The target was the peptidase C51 domain of PcsB, a peptidoglycan hydrolase from Streptococcus pneumoniae.

Target (residues cited without a prefix): SAAAPVRAKVRPTYSTNASSYPIGECTWGVKTLAPWAGDYWGNGAQWATSAAAAGFRTGSTPQVGAIACWNDGGYGHVAVVTAVESTTRIQVSESNYAGNRTIGNHRGWFNPTTTSEGFVTYIY

Starting antibody Fv (heavy chain H: and light chain L:, each numbered sequentially): VH: QVQLVQSGAEVKKPGSSVKVSCKASGYDLGDDIYSWVRQAPGQGLEYLGYIIPEYDYTNYNDKFKGRVTITADKSTSTAYMELSSLRSEDTAVYYCARFEFDADGKETFVWGQGTMVTVSS VL: DVVMTQSPLSLPVTLGQPASISCRSSQSLVNSYHGPLLYWFQQRPGQSPRRLIYKVSNLDSGVPDRFSGSGSGTDFTLKISRVEAEDVGVYYCMQIFPNNMTFGQGTKLEIK

This is the structural model for those sequences.
Amino acid sequence: SAAAPVRAKVRPTYSTNASSYPIGECTWGVKTLAPWAGDYWGNGAQWATSAAAAGFRTGSTPQVGAIACWNDGGYGHVAVVTAVESTTRIQVSESNYAGNRTIGNHRGWFNPTTTSEGFVTYIY
Amino acid sequence: QVQLVQSGAEVKKPGSSVKVSCKASGYDLGDDIYSWVRQAPGQGLEYLGYIIPEYDYTNYNDKFKGRVTITADKSTSTAYMELSSLRSEDTAVYYCARFEFDADGKETFVWGQGTMVTVSS
Amino acid sequence: DVVMTQSPLSLPVTLGQPASISCRSSQSLVNSYHGPLLYWFQQRPGQSPRRLIYKVSNLDSGVPDRFSGSGSGTDFTLKISRVEAEDVGVYYCMQIFPNNMTFGQGTKLEIK
């Protein structure tokens, strides 16, 4: 697909320390994998909004190392993008996918735009 | 089947440091969570922190931040906990524990045998 | 920090009678995606602790069904329907929220 706009902005300061995310939940998994995620961004569904408010860039194009953020109208879900073939074919590392609380690549290649997890946004 | 084998008992002076090891016998450390918990004589259990060795990710109990350091050496399948600026109230049995998940959300701790650390003048 | 408070701290029980141990958290544990991450451990004399119950009410493998757990929010309970001699020991609740583990003070169960 078309590349999302990428702005030349300095990424905000982040913490590698303790966070509000419970062990085994998707937000904990992403904080483990991507320590630059904020400590108090809320449920997965809120992360894109929280990150934007904290000065991070967001967009619709997957990028390796970005946080994929799904909003299903409830808790949502988050994962770290580990591979990209296209906007409809990526791999991620995540926890709490389908109840599997280990961190890992649980899905292989999949289409992030058609999952039951809802609308996807990426945090860069 | 899986065993966590800890280093031997230690006697330390106040103000010094202690480093306790925890070897995962029969497997590599991997991406499981390795926690440290202590128990003072006649007292309950107290959490210190954990490490996920695959990601070198640590989390510490705020009470011990600045004094506890948890590390792992994947080549020797060994996790470590170091506690500095020791005081008499740090006298305790120190346990390592492997916190395991499975795909169905079942969770267990597999505990080491414990390491007695005595802090006395 | 979340403080876990157990009651009673000492629990003498007659063999064959029920026992009940309360665990109260200083904050609601409801904010988890998977409900409360609340666990019960048993520590027999001279042994390392062992898990009995995970996530409030799920018995660990090999734990007799006379043990049960229940509760929500801030109030949680471990019950033993009929105490046996092998149940002697100290029982701890533990919570994980948000990213710290905290234990209750322990309840010493004894046969009177």

All structures and binding effects described here were predicted by computation, not measured in a laboratory.

## Mutant 1

The first mutant was H:D31M + H:Y55L + H:N59F. H:Tyr55 had rested against the target's Thr32, Leu33 and Ile103, while H:Asp31 only grazed Ile103 and H:Asn59 grazed Ala18. Relative to the starting design, predicted affinity was lowered, so the start remained the incumbent, the best design so far. No reliable pose emerged, and the loss could not be assigned to any one mutation.

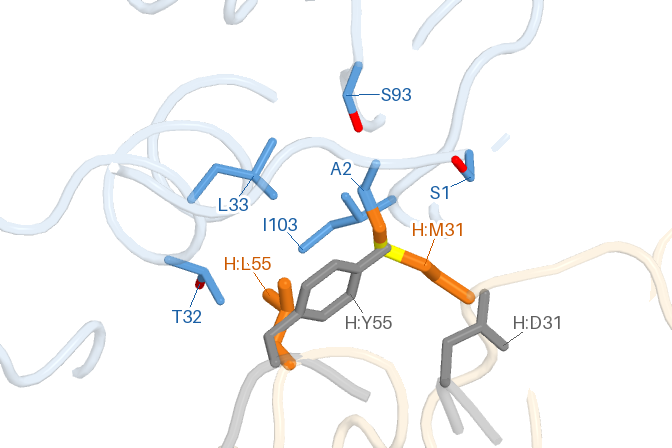
H:Y55L and H:D31M are shown with Thr32, Leu33 and Ile103, with old side chains gray, new ones orange and target residues blue. Here and below, any dashes link polar atoms that lie close in one sampled model; some don't hold up in repeat predictions, and the text doesn't count them.

## Mutant 2

H:D31Q + L:P98T replaced the aspartate beside Ile103 and a proline lying against Ser20. The pair seemed favorable to predicted binding, and the mutant became the incumbent.

H:Gln31 hydrogen-bonded to the Ile103 backbone, while L:Thr98 only brushed Ser19 and Tyr21. Glutamine's longer, neutral side chain may have reached that backbone more easily, although neither mutation was tested alone.

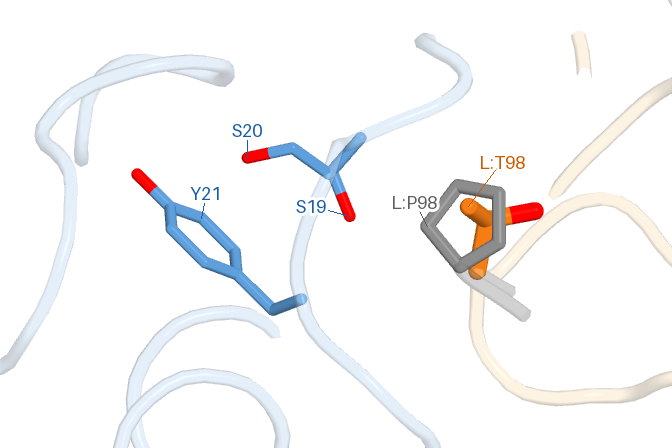
L:P98T is shown with Ser19, Ser20 and Tyr21.

## Mutant 3

L:I96T + L:N99S altered CDR-L3, where the isoleucine had skimmed Pro22 and Ile23 and the asparagine had hydrogen-bonded to Ser19. The predicted call was little change in binding, and neither mutation was kept. L:Ser99 bonded to the Tyr21 backbone, and L:Thr96 stayed marginal. One polar contact had plausibly substituted for another.

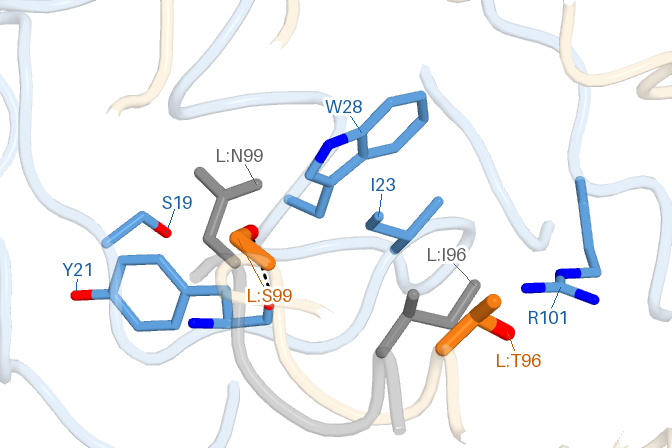
L:N99S and L:I96T appear with Ser19, Tyr21, Ile23 and Arg101.

## Mutant 4

L:H34D + L:I96T changed a histidine that had contacted Arg101 and hydrogen-bonded to Asn96, along with the same lightly engaged isoleucine. Put simply, the mutant was predicted to stick about as before, and the incumbent stayed.

L:Asp34 kept the Asn96 bond and formed a salt bridge with Arg101, but it also put negative charge near Glu25. With both signs of charge so close together on the target, attraction and repulsion may have cancelled.

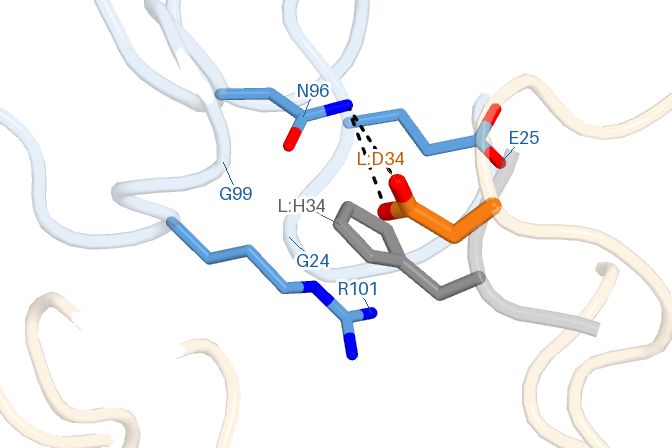
L:H34D is shown among Glu25, Asn96 and Arg101.

## Mutant 5

In H:Y50R + L:S32K, the outgoing tyrosine had hydrogen-bonded to Trp28, whereas the serine had no steady partner in the incumbent. Predicted affinity was greatly lowered, and the pair was rejected. No pose was dependable enough to inspect. Placing a charge where an aromatic ring had met Trp28 was one possible cost, but the lysine could also have contributed.

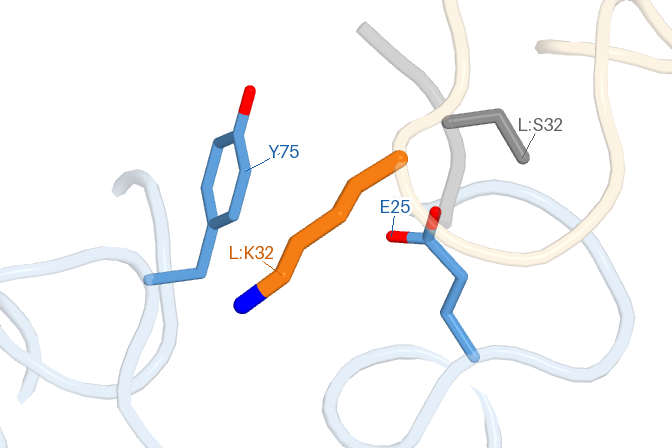
L:S32K is drawn with Glu25 and Tyr75.

## Mutant 6

H:E107Y + L:N99L exchanged a glutamate salt-bridged to Arg101 and the asparagine bonded to Ser19. Placed in the incumbent, they seemed highly unfavorable to modelled binding and were dropped. The complex could not be modelled with confidence, but tyrosine cannot form a salt bridge and leucine's side chain cannot hydrogen-bond, so two polar links were probably forfeited.

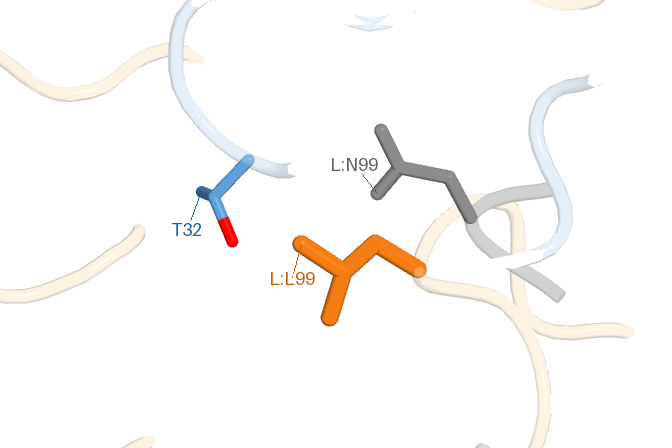
L:N99L appears with Thr32, with the old binder laid onto the new pose.

## Mutant 7

Next came H:I33L + H:Y57F. The isoleucine had leaned on Trp28, and the tyrosine on Lys31 and Thr32. The prediction was essentially unchanged binding, leaving the incumbent in place.

H:Leu33 contacted Ile23 instead, and H:Phe57 added Thr16, Asn17 and Ala18 to the tyrosine's partners, while L:Asn99 lost its Ser19 bond. These conservative swaps apparently redistributed contacts without a net gain.

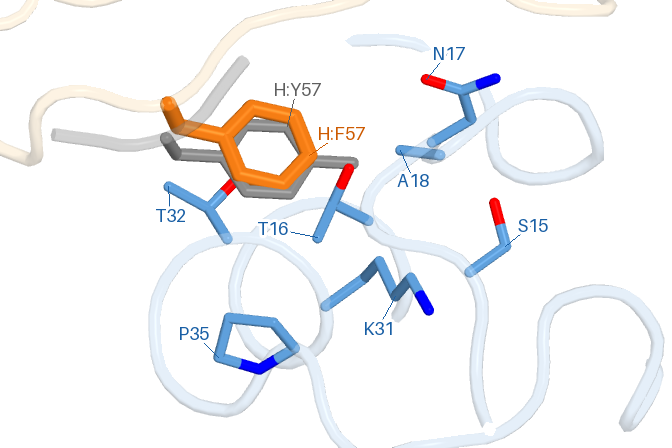
H:Y57F is shown with Thr16, Asn17, Ala18, Lys31 and Thr32.

## Mutant 8

H:Y57H + L:H34N + L:L37Y replaced the tyrosine on Lys31 and Thr32, the histidine on Asn96 and Arg101, and a leucine that scarcely reached Pro22, Ile23 and Arg101. In short, the mutant was predicted to stick slightly more tightly, and all three mutations were carried forward.

L:Tyr37 lay against Pro22 and Glu25 and hydrogen-bonded to the latter. H:His57 preserved the helix contacts, and L:Asn34 the Asn96 bond. A longer, hydroxyl-tipped side chain may have filled space that leucine left open, though the gain belonged to the trio.

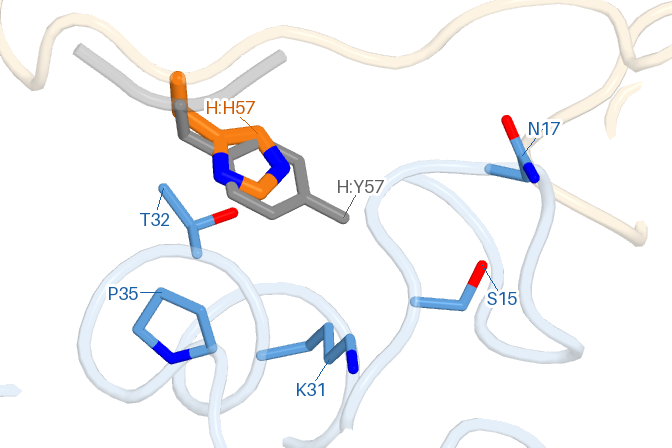
H:Y57H is drawn with Asn17, Lys31 and Thr32.

## Mutant 9

H:Y55M + L:S32N changed the tyrosine covering Thr32, Leu33 and Ile103 and a serine now hydrogen-bonded to Glu25. Relative to the incumbent, computed affinity was neither clearly raised nor lowered, so the pair was set aside. H:Met55 covered the same residues, and L:Asn32 kept the Glu25 bond while touching Tyr75. The largely nonpolar patch around Leu33 apparently did not require an aromatic ring.

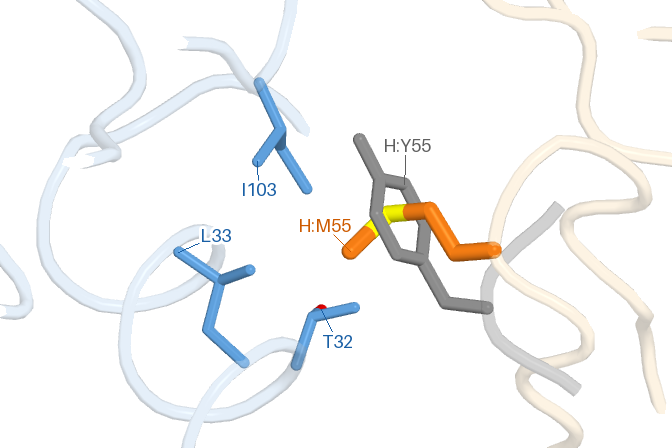
H:Y55M appears with Thr32, Leu33 and Ile103.

## Mutant 10

In H:A103E + L:S32G + L:N99S, the alanine had grazed Gly99 and Asn100, the serine had bonded to Glu25, and the asparagine had bonded to Ser19 and touched Ile23. The combination seemed inconsequential for predicted binding and was not adopted.

H:Glu103 and L:Gly32 made only glancing contacts, while L:Ser99 bonded to the backbone of Ala18, Ser19 and Tyr21. Those bonds may have offset the ones given up.

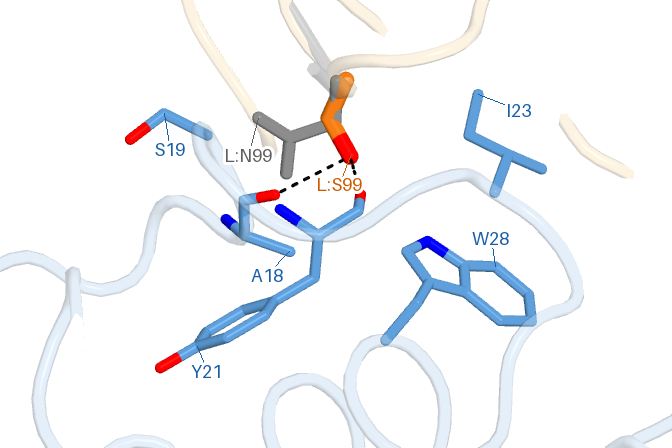
L:N99S is shown with Ala18, Ser19, Tyr21 and Ile23.

## Mutant 11

H:Y55F + H:T108S removed the hydroxyl from the tyrosine on Thr32, Leu33 and Ile103 and trimmed a threonine with no lasting target contact. The predicted call was no real effect on binding, and the incumbent stood. H:Phe55 retained Leu33 and Ile103, and H:Ser108 remained unengaged. As with methionine, nonpolar bulk at H:55 seemed to matter more than the hydroxyl.

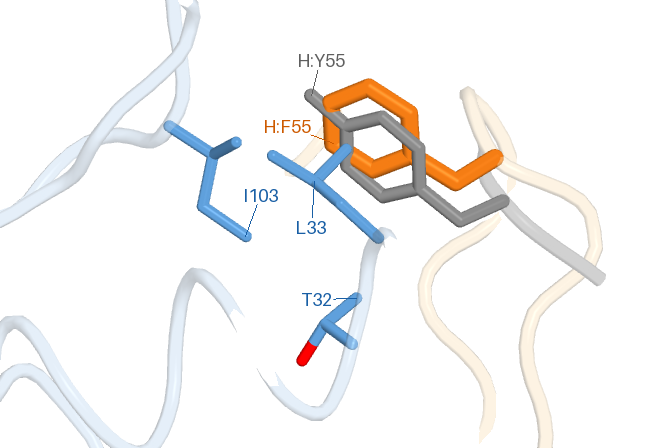
H:Y55F is drawn with Thr32, Leu33 and Ile103.

## Mutant 12

H:I52Q + L:Y37L replaced an isoleucine seated on Trp28 and Thr32 and reverted the tyrosine on Pro22 and Glu25. Put simply, the binder was expected to stick less tightly, and the mutant was discarded.

H:Gln52 met only Trp28, and L:Leu37 made faint contacts without the Glu25 bond. A polar amide against tryptophan, looser packing at Pro22, or both could have explained the decline.

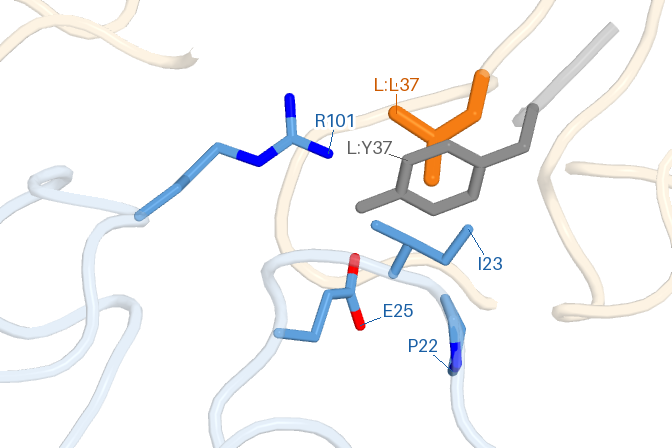
L:Y37L appears with Pro22, Ile23, Glu25 and Arg101.

## Mutant 13

L:Y37M + L:F97I changed that same tyrosine and a phenylalanine at the fringe of Ser20, Tyr21 and Pro22. Predicted affinity was about level with that of the incumbent, which was retained.

L:Met37 held onto Pro22 without bonding to Glu25, and L:Ile97 stayed peripheral. This suggested that reaching Pro22 mattered more than the hydrogen bond, although new light-chain contacts with Ile23, Asn43 and Gly44 might have compensated.

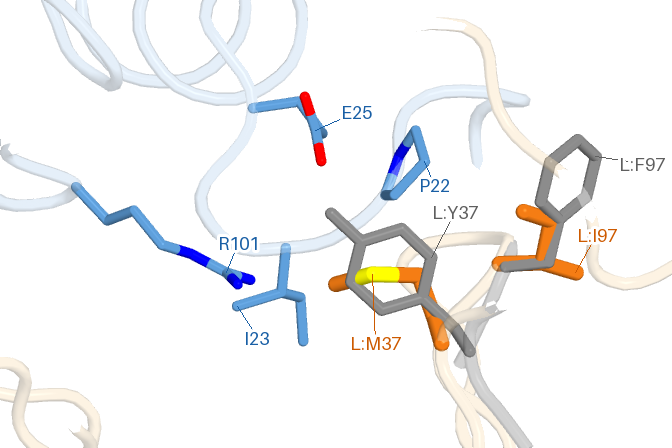
L:Y37M and L:F97I are shown with Pro22, Ile23 and Glu25.

## Mutant 14

In H:Y50W + L:N31I, the tyrosine had pressed on Ile23 and hydrogen-bonded to Trp28, while the asparagine had brushed Asn43 and Tyr75. The pair seemed strongly unfavorable to computed binding and was rejected.

No trustworthy pose was found. Both replacements of H:Tyr50 had now accompanied large losses, hinting that its size and hydroxyl suited the site closely, but each had come with a light-chain mutation.

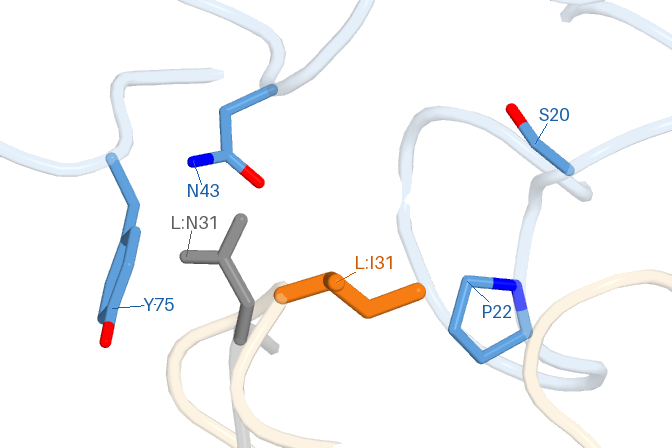
L:N31I is drawn with Pro22, Asn43 and Tyr75.

## Mutant 15

H:E107Y + L:T98L changed the glutamate paired with Arg101 and a threonine skimming Ser19, Ser20 and Tyr21. The prediction was sharply reduced binding, so the incumbent stayed. The pose was again uncertain. H:E107Y had fared badly with different companions, making the loss of its salt bridge the simplest inference, though an unproven one.

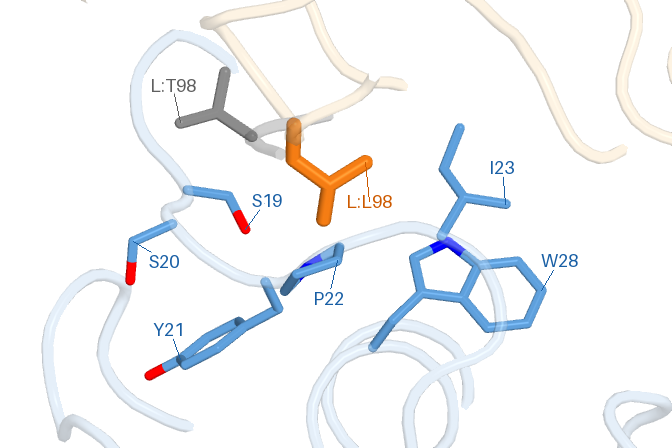
L:T98L appears with Ser19, Ser20, Tyr21 and Pro22.

## Mutant 16

L:N31T + L:S32G altered neighbors in CDR-L1: the asparagine lightly touching Asn43 and Tyr75, and the serine bonded to Glu25. In plain terms, the mutant was predicted to stick a little more tightly, and it became the incumbent.

L:Thr31 nestled against Pro22 and hydrogen-bonded to Asn43, while L:Gly32 gave up the Glu25 bond. Threonine's methyl and hydroxyl plausibly suited this mixed surface, and glycine may have helped the loop adjust.

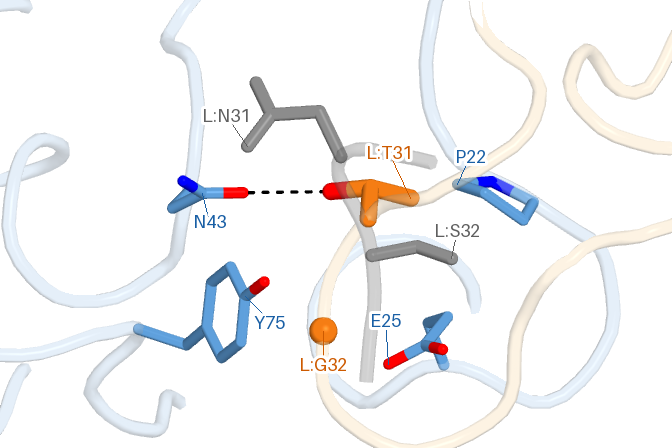
L:N31T and L:S32G are shown with Pro22, Glu25, Asn43 and Tyr75.

## Mutant 17

L:I96T + L:N100S replaced the isoleucine grazing Pro22 and Ile23 and an asparagine without a consistent target partner. Relative to the incumbent, predicted affinity was lowered, and neither mutation was kept.

Both new residues made only slight contacts, which did not explain the loss. L:I96T had appeared in two neutral mutants, casting some suspicion on L:N100S, but the incumbent had changed since then.

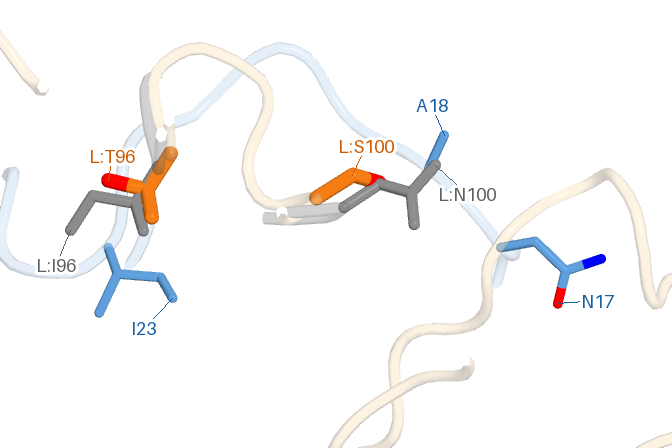
L:I96T and L:N100S are drawn with Asn17, Ala18 and Ile23.

## Mutant 18

In H:Q31D + L:Y33N + L:F97K, the glutamine had bonded to the Ile103 backbone, the tyrosine had bonded to Asp72 and rested on Tyr75, and the phenylalanine had skirted Ser20 through Pro22. Together they seemed inconsequential for predicted binding and were not adopted.

All three new residues hardly reached the target. Heavy-chain contacts gained at Ala18, Lys31 and Thr32 may have compensated, and the result cautioned against treating H:Gln31 as essential.

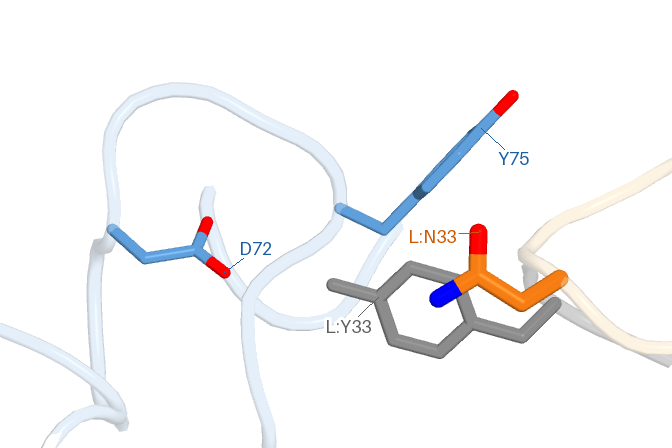
L:Y33N appears with Asp72 and Tyr75.

## The final design

The best design was mutant 16, predicted to bind far better than the start, with a moderately confident interface. It carried H:D31Q + H:Y57H + L:N31T + L:S32G + L:H34N + L:L37Y + L:P98T.

Final sequence: VH: QVQLVQSGAEVKKPGSSVKVSCKASGYDLGQDIYSWVRQAPGQGLEYLGYIIPEYDHTNYNDKFKGRVTITADKSTSTAYMELSSLRSEDTAVYYCARFEFDADGKETFVWGQGTMVTVSS VL: DVVMTQSPLSLPVTLGQPASISCRSSQSLVTGYNGPYLYWFQQRPGQSPRRLIYKVSNLDSGVPDRFSGSGSGTDFTLKISRVEAEDVGVYYCMQIFTNNMTFGQGTKLEIK

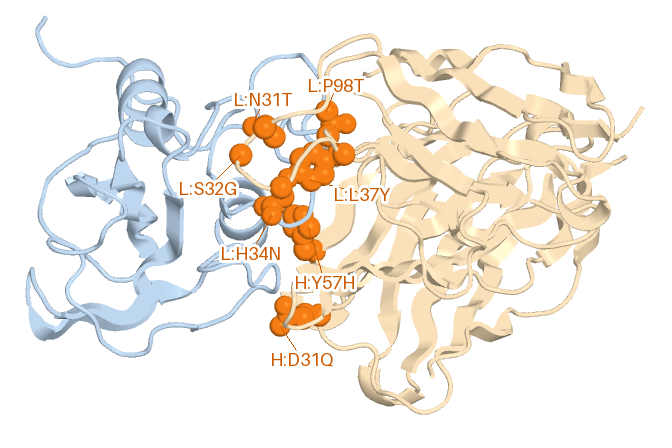
The whole final complex is shown with the target pale blue, the binder pale orange and side chains that differ from the start as orange spheres.

## What the target wanted

In the heavy chain, the predictions favored nonpolar cover: H:Ile33 and H:Ile52 on Trp28, H:Phe101 across Ile23, Gly24 and Arg101, and H:Tyr50 touching Ile23 while bonding to Trp28. At H:55, tyrosine, phenylalanine and methionine all served over Leu33 and Ile103, whereas leucine appeared only in a losing triple mutant. They also favored an acid at H:107 opposite Arg101.

In the light chain, they favored packing combined with neutral hydrogen bonding: threonine at L:31 for Pro22 and Asn43, asparagine at L:34 for Glu25 and Asn96, tyrosine or methionine at L:37 to reach Pro22, and asparagine or serine at L:99 beside Ser19.

The predictions argued against replacing H:Tyr50 or H:Glu107 and, less firmly, against a polar residue at H:52 or purely hydrophobic ones at L:31 and L:99. New charges near Glu25 and Arg101 brought no predicted gain. Because every mutant combined mutations, each of these preferences remained an inference.